How does a small helical protein grip a surface where greasy side chains lie among charged and polar ones? That is the problem posed by this largely helical site on FliS, a bacterial flagellar secretion chaperone: a binder has to cover the nonpolar patches without stranding polar groups away from water.

Target sequence: MLNEQAPINAYLQSKVMSASPEELRLMLLDGSIRFAYQAKAGLENKDHEQIYLGFSQCRDIVLELLNTIKPEHAPEIAKRVSDLYNFMYGELVRCNSDRDLAGLEKIIKLLEYERETWAMLMEQQSKEKSSPTAQPNPYAAAPMSPQPLSIQA

Starting 66-residue minibinder: SLKEEAIEILELAIEEADDDDEELLEELKKGLKEVEEADDDDDDDEFFIRVIFRALAYMLFQRSNK

Computed backbone of the complex, before any changes:
């Protein structure tokens, strides 16, 4: 079976290619929160498959958030942020194993608070009237949007 | 302790804050005041971790833009 008939995958790939690094991070945070709430519903309903999938997918996104941290400009701060994401990952593993609903709710609060922080950072960047060409993009994506034809053979 | 770590990190973030970031700077200062007023025997680690996370995210964003 091929993956080529997944319209959602093609749509998401297009959005990711056009999203700023800040927008991508916010999308990841939203996804992690959504899967964490799915795990919560699984715990409340004693639905083992929903528990497994919710925790697993939330953990995968937390790892992706960790992998998007660029340490070049502030390696000591980046390490401390990474340690916090590792802490959340470990807590998601423990909460899954222990079926710890209260612990999961604490992780949801952390993710929601972090999402708000990034939203405020993006809003303040826009409020400073900074030009989009001011190069405030520490997670620089490849500038390949104008010619996607040359990528696929 | 998490309280001591939160105070240290918040103070550092406030010291490094750009004058143009008034709204976020006020949130950091509000967080520092709340941390200083919190009881150590309040077993709500999540509060201290949240404020640490915000301060670190801000500093990482600021240093990446400079």
């Amino acid at each position: 079976m091929l993956n080529e008939q997944a319209p959602i995958n093609a749509y998401l790939q297009s959005k990711v290619m056009s999203a700023s690094p800040e927008e991508l991070r916010l999308m990841l945070l939203d996804g992690s929160i959504r899967f964490a709430y799915q795990a919560k519903a699984g715990l409340e309903n004693k639905d083992h498959e929903q528990i497994y999938l919710g925790f697993s997918q939330c953990r995968d996104i937390v790892l992706e958030l960790l992998n998007t941290i660029k340490p070049e400009h502030a390696p000591e701060i980046a390490k401390r942020v990474s340690d916090l994401y590792n802490f959340m990952y470990g807590e998601l593993v423990r909460c899954n194993s222990d079926r710890d609903l209260a612990g999961l709710e604490k992780i949801i609060k952390l993710l929601e608070y972090e999402r708000e922080t990034w939203a405020m950072l993006m809003e303040q960047q826009s409020k400073e009237k900074s030009s989009p060409t001011a190069q405030p993009n520490p997670y620089a994506a490849a500038p390949m949007s104008p010619q996607p034809l040359s990528i696929q053979a | 302790s998490l309280k001591e770590e939160a105070i240290e990190i918040l103070e550092l973030a406030i010291e490094e804050a750009d004058d143009d970031d008034e709204e976020l700077l006020e949130e950091l200062k509000k967080g520092l005041k709340e941390v200083e007023e919190a009881d150590d025997d309040d077993d709500d680690d999540e509060f201290f971790i949240r404020v640490i996370f915000r301060a670190l995210a801000y500093m990482l964003f600021q240093r990446s833009n400079k």

All structures and outcomes here come from computed predictions and comparisons between them, not from measurement. Each candidate is a mutant of the incumbent, the best binder so far, and is judged against it.

## Position 56

Binder Leu56, in helix 3, rests against target Ile77, Arg80 and Val81. On predicted binding, is p.Leu56Lys one to keep or toss?

Result: Toss; predicted binding worsens greatly. No reliable bound arrangement emerges. Lysine probably brings an unwelcome charge to a nonpolar patch, beside the target's positive Arg80.

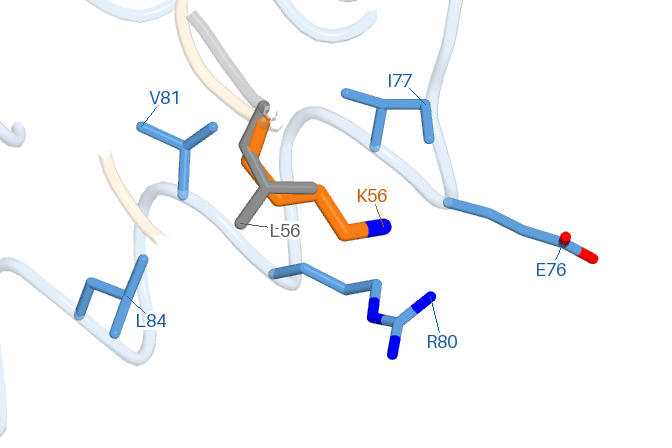
Mutation p.Leu56Lys is laid onto the earlier pose near target Ile77, Arg80 and Val81, with the old side chain gray, the new one orange and target residues blue. These views use one predicted model apiece and draw its polar contacts as dashes; some don't hold up in repeat predictions, and the text doesn't count them.

## Position 54

Binder Arg54, in helix 3, lies against target Tyr113 and Thr117 and hydrogen-bonds to both. Is p.Arg54Thr expected to keep, gain or lose binding?

Result: Likely to lose a great deal. The candidate cannot be placed with confidence. Threonine can form hydrogen bonds but is presumably too short to reach both partners.

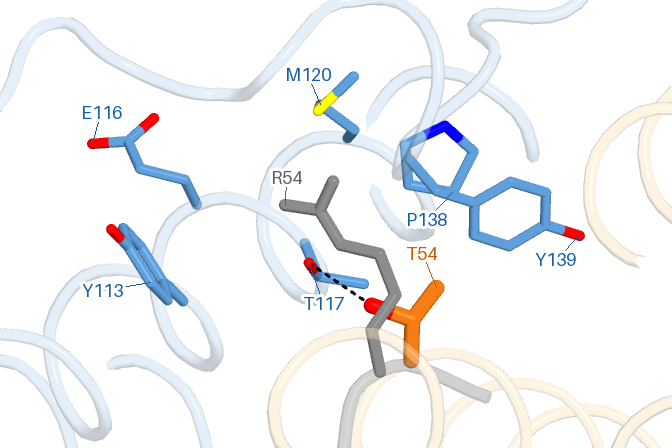
Mutation p.Arg54Thr appears with target Tyr113, Glu116 and Thr117.

## Position 53

Binder Phe53, in helix 3, contacts target Leu84, Tyr85, Met88 and Glu114. Is predicted binding preserved, improved or reduced following p.Phe53Met?

Result: Improved, and this candidate becomes the incumbent. Methionine trades target Tyr85 for Leu110 and keeps the other contacts. A flexible nonpolar chain may fit this spot better than a rigid ring.

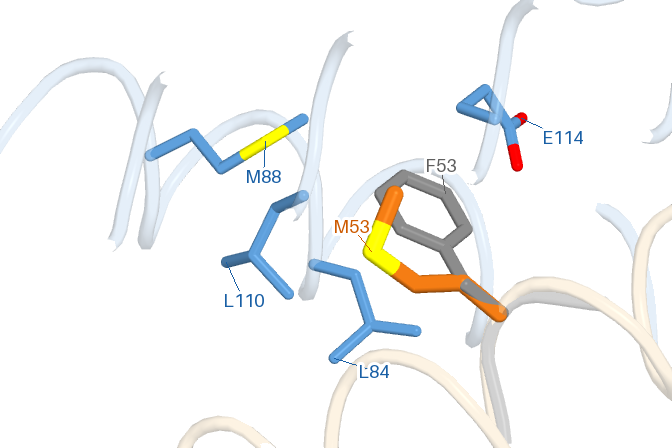
Mutation p.Phe53Met is shown among target Leu84, Met88, Leu110 and Glu114, with the old binder laid onto the new pose.

## Position 50

Binder Arg50, in helix 3, leans on target Leu110 and Tyr113. Up, down or flat: modelled binding after p.Arg50Thr?

Result: Sharply down, with no dependable model of the complex. Threonine branches close to the backbone, which may disturb the helix or its packing here.

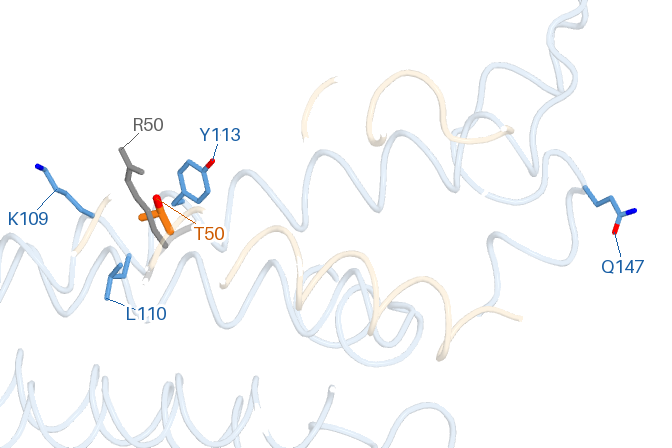
Target Lys109, Leu110 and Tyr113 accompany p.Arg50Thr.

## Position 54 with Met53

In the new incumbent, binder Arg54 adds a salt bridge with target Glu116 to its bonds with Tyr113 and Thr117. Is predicted binding lower or higher after p.Arg54Thr?

Result: Much lower. Again no convincing placement appears, suggesting that binder Met53 cannot make up for arginine's lost reach.

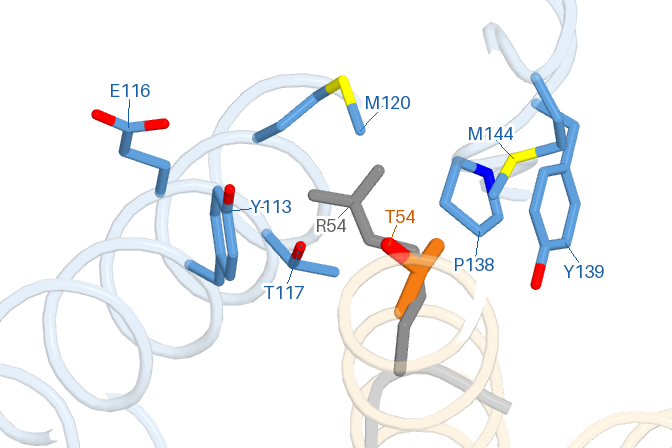
Mutation p.Arg54Thr is drawn beside target Tyr113, Glu116, Thr117 and Met120.

## Position 61

Binder Phe61, late in helix 3, touches target Glu22, Trp118, Leu121 and Gln125. Keep or toss p.Phe61Tyr?

Result: Keep; predicted binding improves, and the mutation is carried forward. The ring stays against target Trp118 and Leu121 but leaves the other two. Elsewhere, binder Glu23 meets target Met120, while binder Asp21 and Arg50 part from target Gln124 and Leu110, respectively. These shifts do not clearly explain the gain.

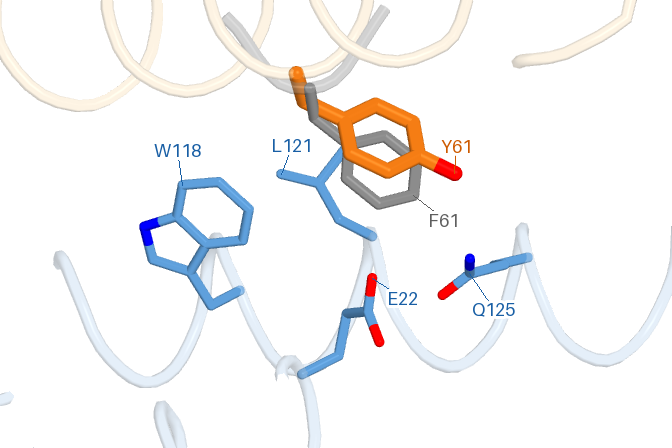
Mutation p.Phe61Tyr appears with target Glu22, Trp118, Leu121 and Gln125.

## Position 56 with Met53 and Tyr61

Binder Leu56 still covers target Ile77, Arg80 and Val81. Should we expect p.Leu56Ala to keep, gain or lose binding?

Result: Likely to lose heavily. Alanine only grazes target Ile77 and Val81, and binder Glu23 and Leu24 leave target Met120, though some new contacts form elsewhere. Since alanine adds no charge, leucine's nonpolar bulk seems to matter in itself.

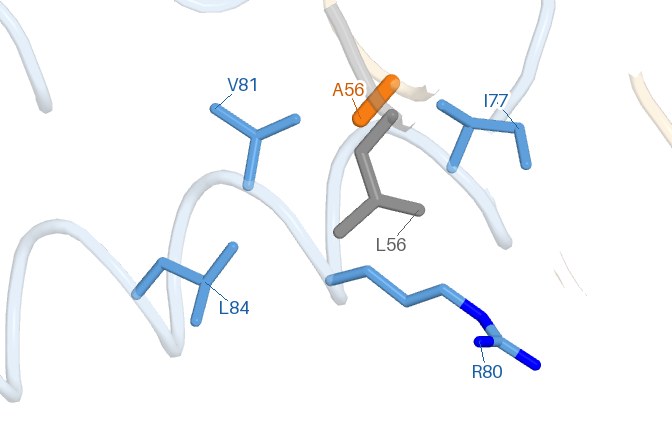
Target Ile77, Arg80, Val81 and Leu84 are drawn with p.Leu56Ala.

## Positions 9 and 57

Binder Ile9, in helix 1, brushes target Arg80, while binder Ala57, in helix 3, meets target Trp118. Is computed binding preserved, improved or reduced following p.Ile9Val with p.Ala57Thr?

Result: Improved; both mutations join the incumbent. Binder Val9 remains marginal, but Thr57 hydrogen-bonds to target Glu114 and nestles against it, Thr117 and Trp118. Binder Glu5 gains a salt bridge with target Arg80, and binder Leu56 loses target Val81. Threonine's hydroxyl and methyl plausibly suit this mixed surface, although the pair does not isolate their effect.

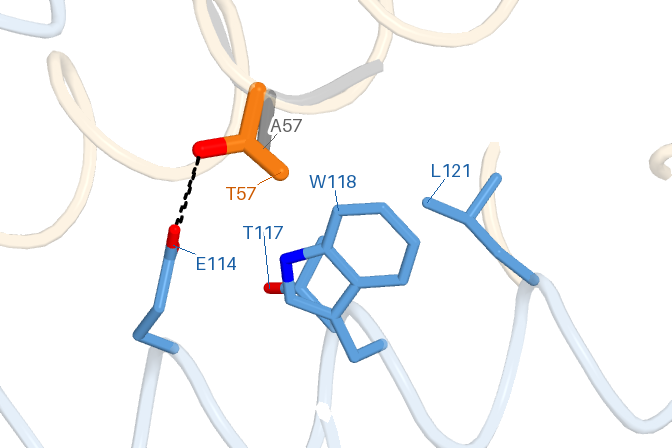
Mutation p.Ala57Thr is shown with target Glu114, Thr117 and Trp118.

## Position 51

Binder Val51, in helix 3, scarcely reaches target Tyr113. Up, down or flat: predicted binding after p.Val51Ile?

Result: About flat, so the incumbent stays. Isoleucine makes the same glancing contact, suggesting that its extra carbon covers little of the target.

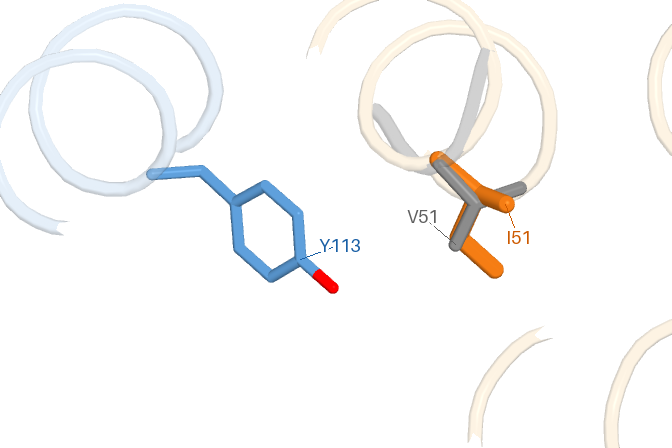
Mutation p.Val51Ile appears beside target Tyr113.

## Position 53 revisited

Binder Met53 now sits against target Leu84, Leu110 and Glu114. Is modelled binding lower or higher after p.Met53Gln?

Result: Far lower. Glutamine hydrogen-bonds to target Glu114 and the Leu110 backbone and touches Tyr113, but leaves Leu84. The binder shifts, and its Glu46 loses target Lys106 and Leu110. New hydrogen bonds apparently cannot repay the lost nonpolar packing.

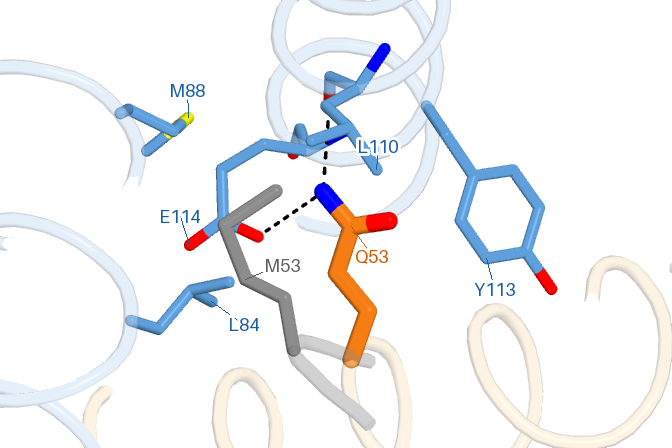
Target Leu84, Leu110, Tyr113 and Glu114 accompany p.Met53Gln.

## Position 44

Binder Asp44, in a loop, lightly touches target Lys106. Keep or toss p.Asp44Tyr?

Result: Either; predicted binding is essentially unaffected, and the incumbent stands. Tyrosine finds no lasting partner, probably because this position is peripheral.

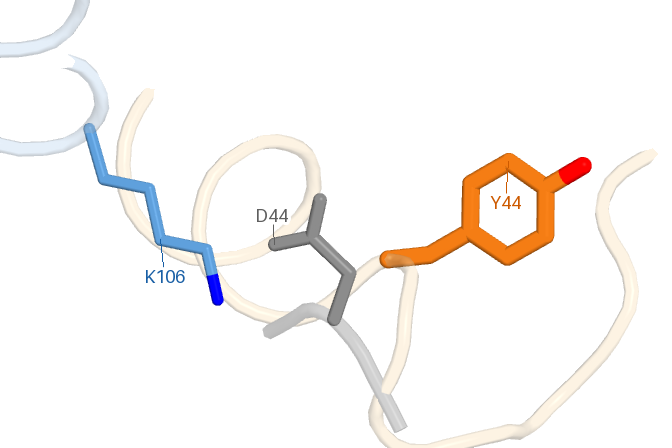
Mutation p.Asp44Tyr is drawn with target Lys106.

## Positions 57 and 64

Binder Thr57 engages target Glu114, Thr117 and Trp118, while binder Ser64, near the end of helix 3, skims target Lys70 and His73. Is p.Thr57Ala with p.Ser64Arg expected to keep, gain or lose binding?

Result: Likely to lose binding. Alanine retains only target Trp118, and arginine makes a backbone hydrogen bond with target His73. Binder Tyr61 also loses a hydrogen bond to target Gln125 that the incumbent has. This fits a useful role for threonine, but either mutation could be responsible.

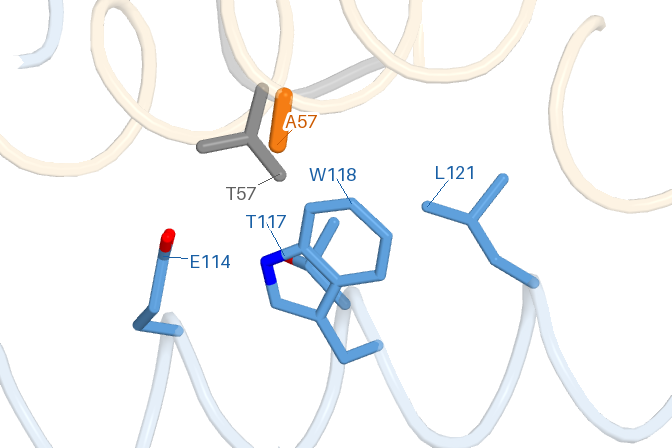
Mutation p.Thr57Ala appears with target Glu114, Thr117 and Trp118.

## Position 54 with Thr57

Binder Arg54 still bonds to target Tyr113 and Thr117, now with binder Thr57 one turn away. Is predicted binding preserved, improved or reduced following p.Arg54Thr?

Result: Greatly reduced. The new threonine hardly reaches target Thr117. The binder moves, gaining contacts with target Ile77 and Arg80 while losing others with Met120 and Gln124. Arginine seems to help hold the binder's orientation.

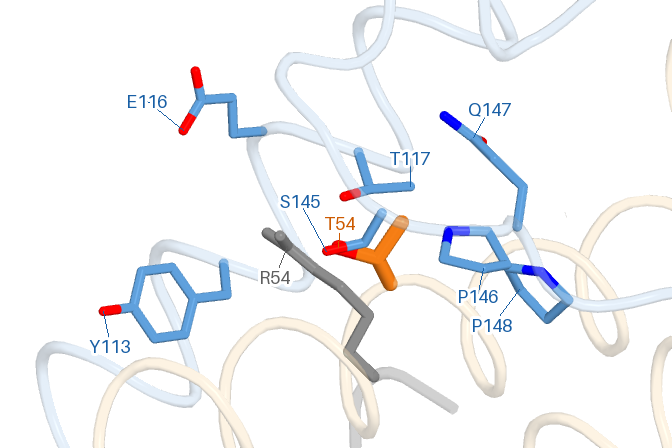
Target Tyr113, Glu116 and Thr117 are shown with p.Arg54Thr.

## Position 23

Binder Glu23, in helix 2, rests on target Met120 near the similarly negative target Glu123. Up, down or flat: computed binding after p.Glu23Ala?

Result: Roughly flat, and the mutation is not adopted. Alanine removes the like-charge pairing but only brushes target Met120. The two effects may cancel, or both may be small.

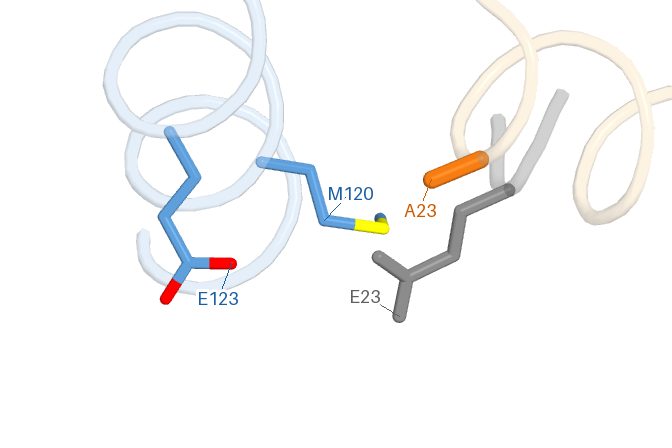
Mutation p.Glu23Ala appears beside target Met120 and Glu123.

## Position 23 revisited

Binder Glu23 thus remains next to target Met120 and Glu123. Is predicted binding lower or higher after p.Glu23Leu?

Result: Neither; essentially the same, so the incumbent stays. Leucine keeps contact with target Met120 without the charge, while binder Asp20 loses a backbone hydrogen bond with target Gln124. Repulsion here probably costs little.

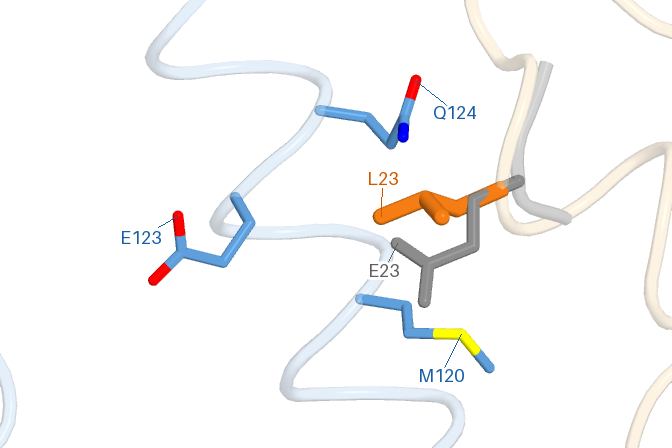
Target Met120 and Glu123 accompany p.Glu23Leu.

## Position 27

Binder Glu27, in helix 2, also lies against target Met120. Keep or toss p.Glu27Arg?

Result: Either; modelled binding hardly changes, and glutamate stays. Arginine preserves the contact and adds a salt bridge with target Glu116. Such pairs often bring little when water competes for both charges, as it may here.

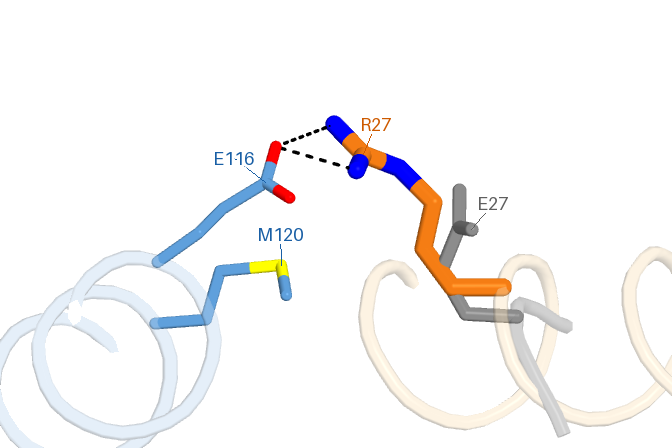
Mutation p.Glu27Arg is drawn with target Glu116 and Met120.

## Positions 54 and 56

Binder Arg54 bonds to target Tyr113 and Thr117, and binder Leu56 contacts target Ile77 and Arg80. Should we expect p.Arg54Asp with p.Leu56Met to keep, gain or lose binding?

Result: Likely to lose a great deal, and the bound arrangement becomes uncertain. Short, negative aspartate near target Glu116 is a plausible cause, but methionine's share cannot be separated.

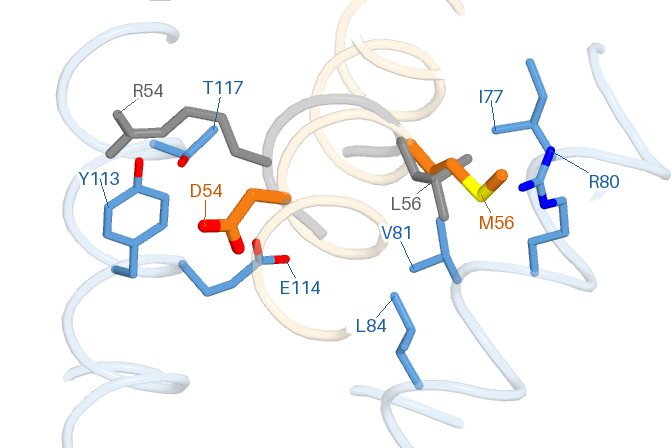
Mutations p.Arg54Asp and p.Leu56Met are laid onto the earlier pose near target Ile77, Arg80, Tyr113 and Thr117.

## Positions 24 and 63

Binder Leu24, in helix 2, meets target Met120 and Leu121, while binder Arg63, in helix 3, meets target Ala74 and Ile77. Is predicted binding preserved, improved or reduced following p.Leu24Phe with p.Arg63Gln?

Result: Reduced. Phenylalanine adds target Thr117, glutamine trades target Ile77 for His73, and binder Asp20 loses its bond with target Gln124. Crowding by the ring or the loss of arginine's long chain could each contribute.

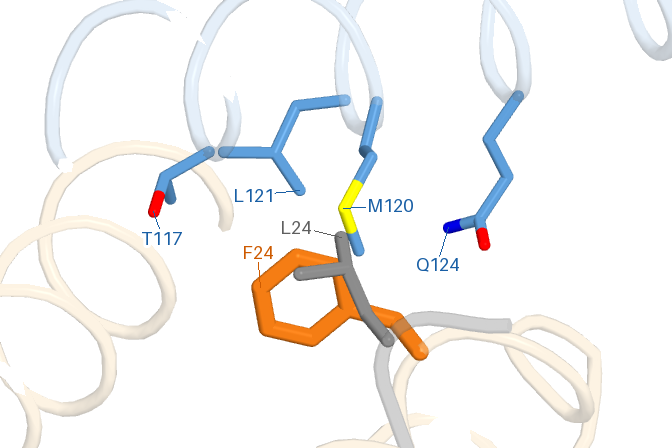
Mutation p.Leu24Phe appears with target Thr117, Met120, Leu121 and Gln124.

## Positions 5 and 50

Binder Glu5, in helix 1, forms a salt bridge with target Arg80, and binder Arg50 leans on target Tyr113. Up, down or flat: predicted binding after p.Glu5Tyr with p.Arg50Ala?

Result: About flat, leaving the incumbent in place. Tyrosine merely grazes target Arg80, while alanine still contacts target Tyr113. Unless the mutations offset each other, neither original side chain is essential. Alanine suits helices, so the earlier loss at binder position 50 may reflect threonine's shape, although the surrounding sequence differs too.

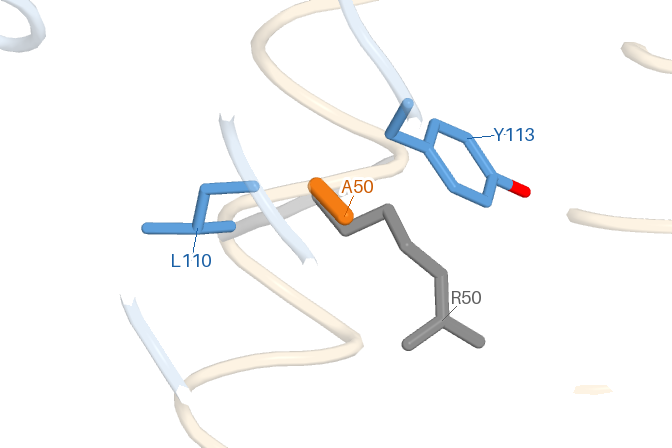
Mutation p.Arg50Ala is shown with target Leu110 and Tyr113.

## What does this target want from a binder?

The best design overall carries p.Ile9Val, p.Phe53Met, p.Ala57Thr and p.Phe61Tyr. It is predicted to bind far better than the starting design, with a confidently modelled interface.

Final sequence: SLKEEAIEVLELAIEEADDDDEELLEELKKGLKEVEEADDDDDDDEFFIRVIMRALTYMLYQRSNK

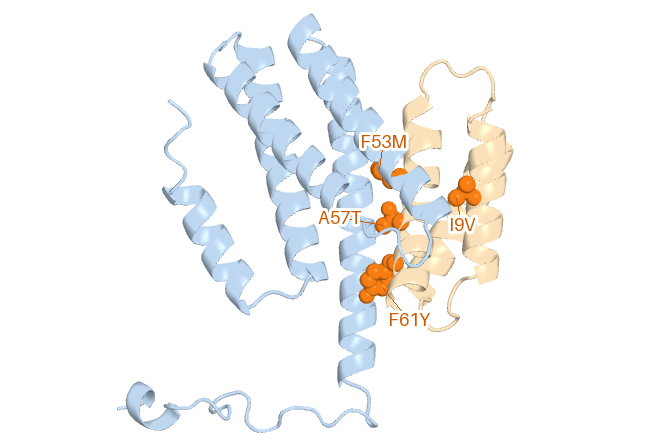
The whole final complex shows the target in pale blue and the binder in pale orange, with side chains that differ from the start as orange spheres.

The predictions favor an interface carried by binder helix 3. They prefer flexible, nonpolar methionine at 53 against target Leu84 and Leu110, long arginine at 54 bonding to target Tyr113 and Thr117, and bulky leucine at 56 against target Ile77 and Arg80. Tyrosine is favored at binder position 61, beside target Trp118, Leu121 and Gln125. Threonine at 57 appears to suit target Glu114, though that evidence comes only from paired mutations.

The predictions argue against lysine or alanine at binder position 56, glutamine at 53, short polar residues at 54, threonine at 50, and phenylalanine at 24 combined with glutamine at 63. The mutations tried at binder positions 23, 27, 44 and 51 make little difference. An extra hydrogen bond or salt bridge is not enough by itself: the favored designs add polar contacts while keeping helix 3 closely packed against the target.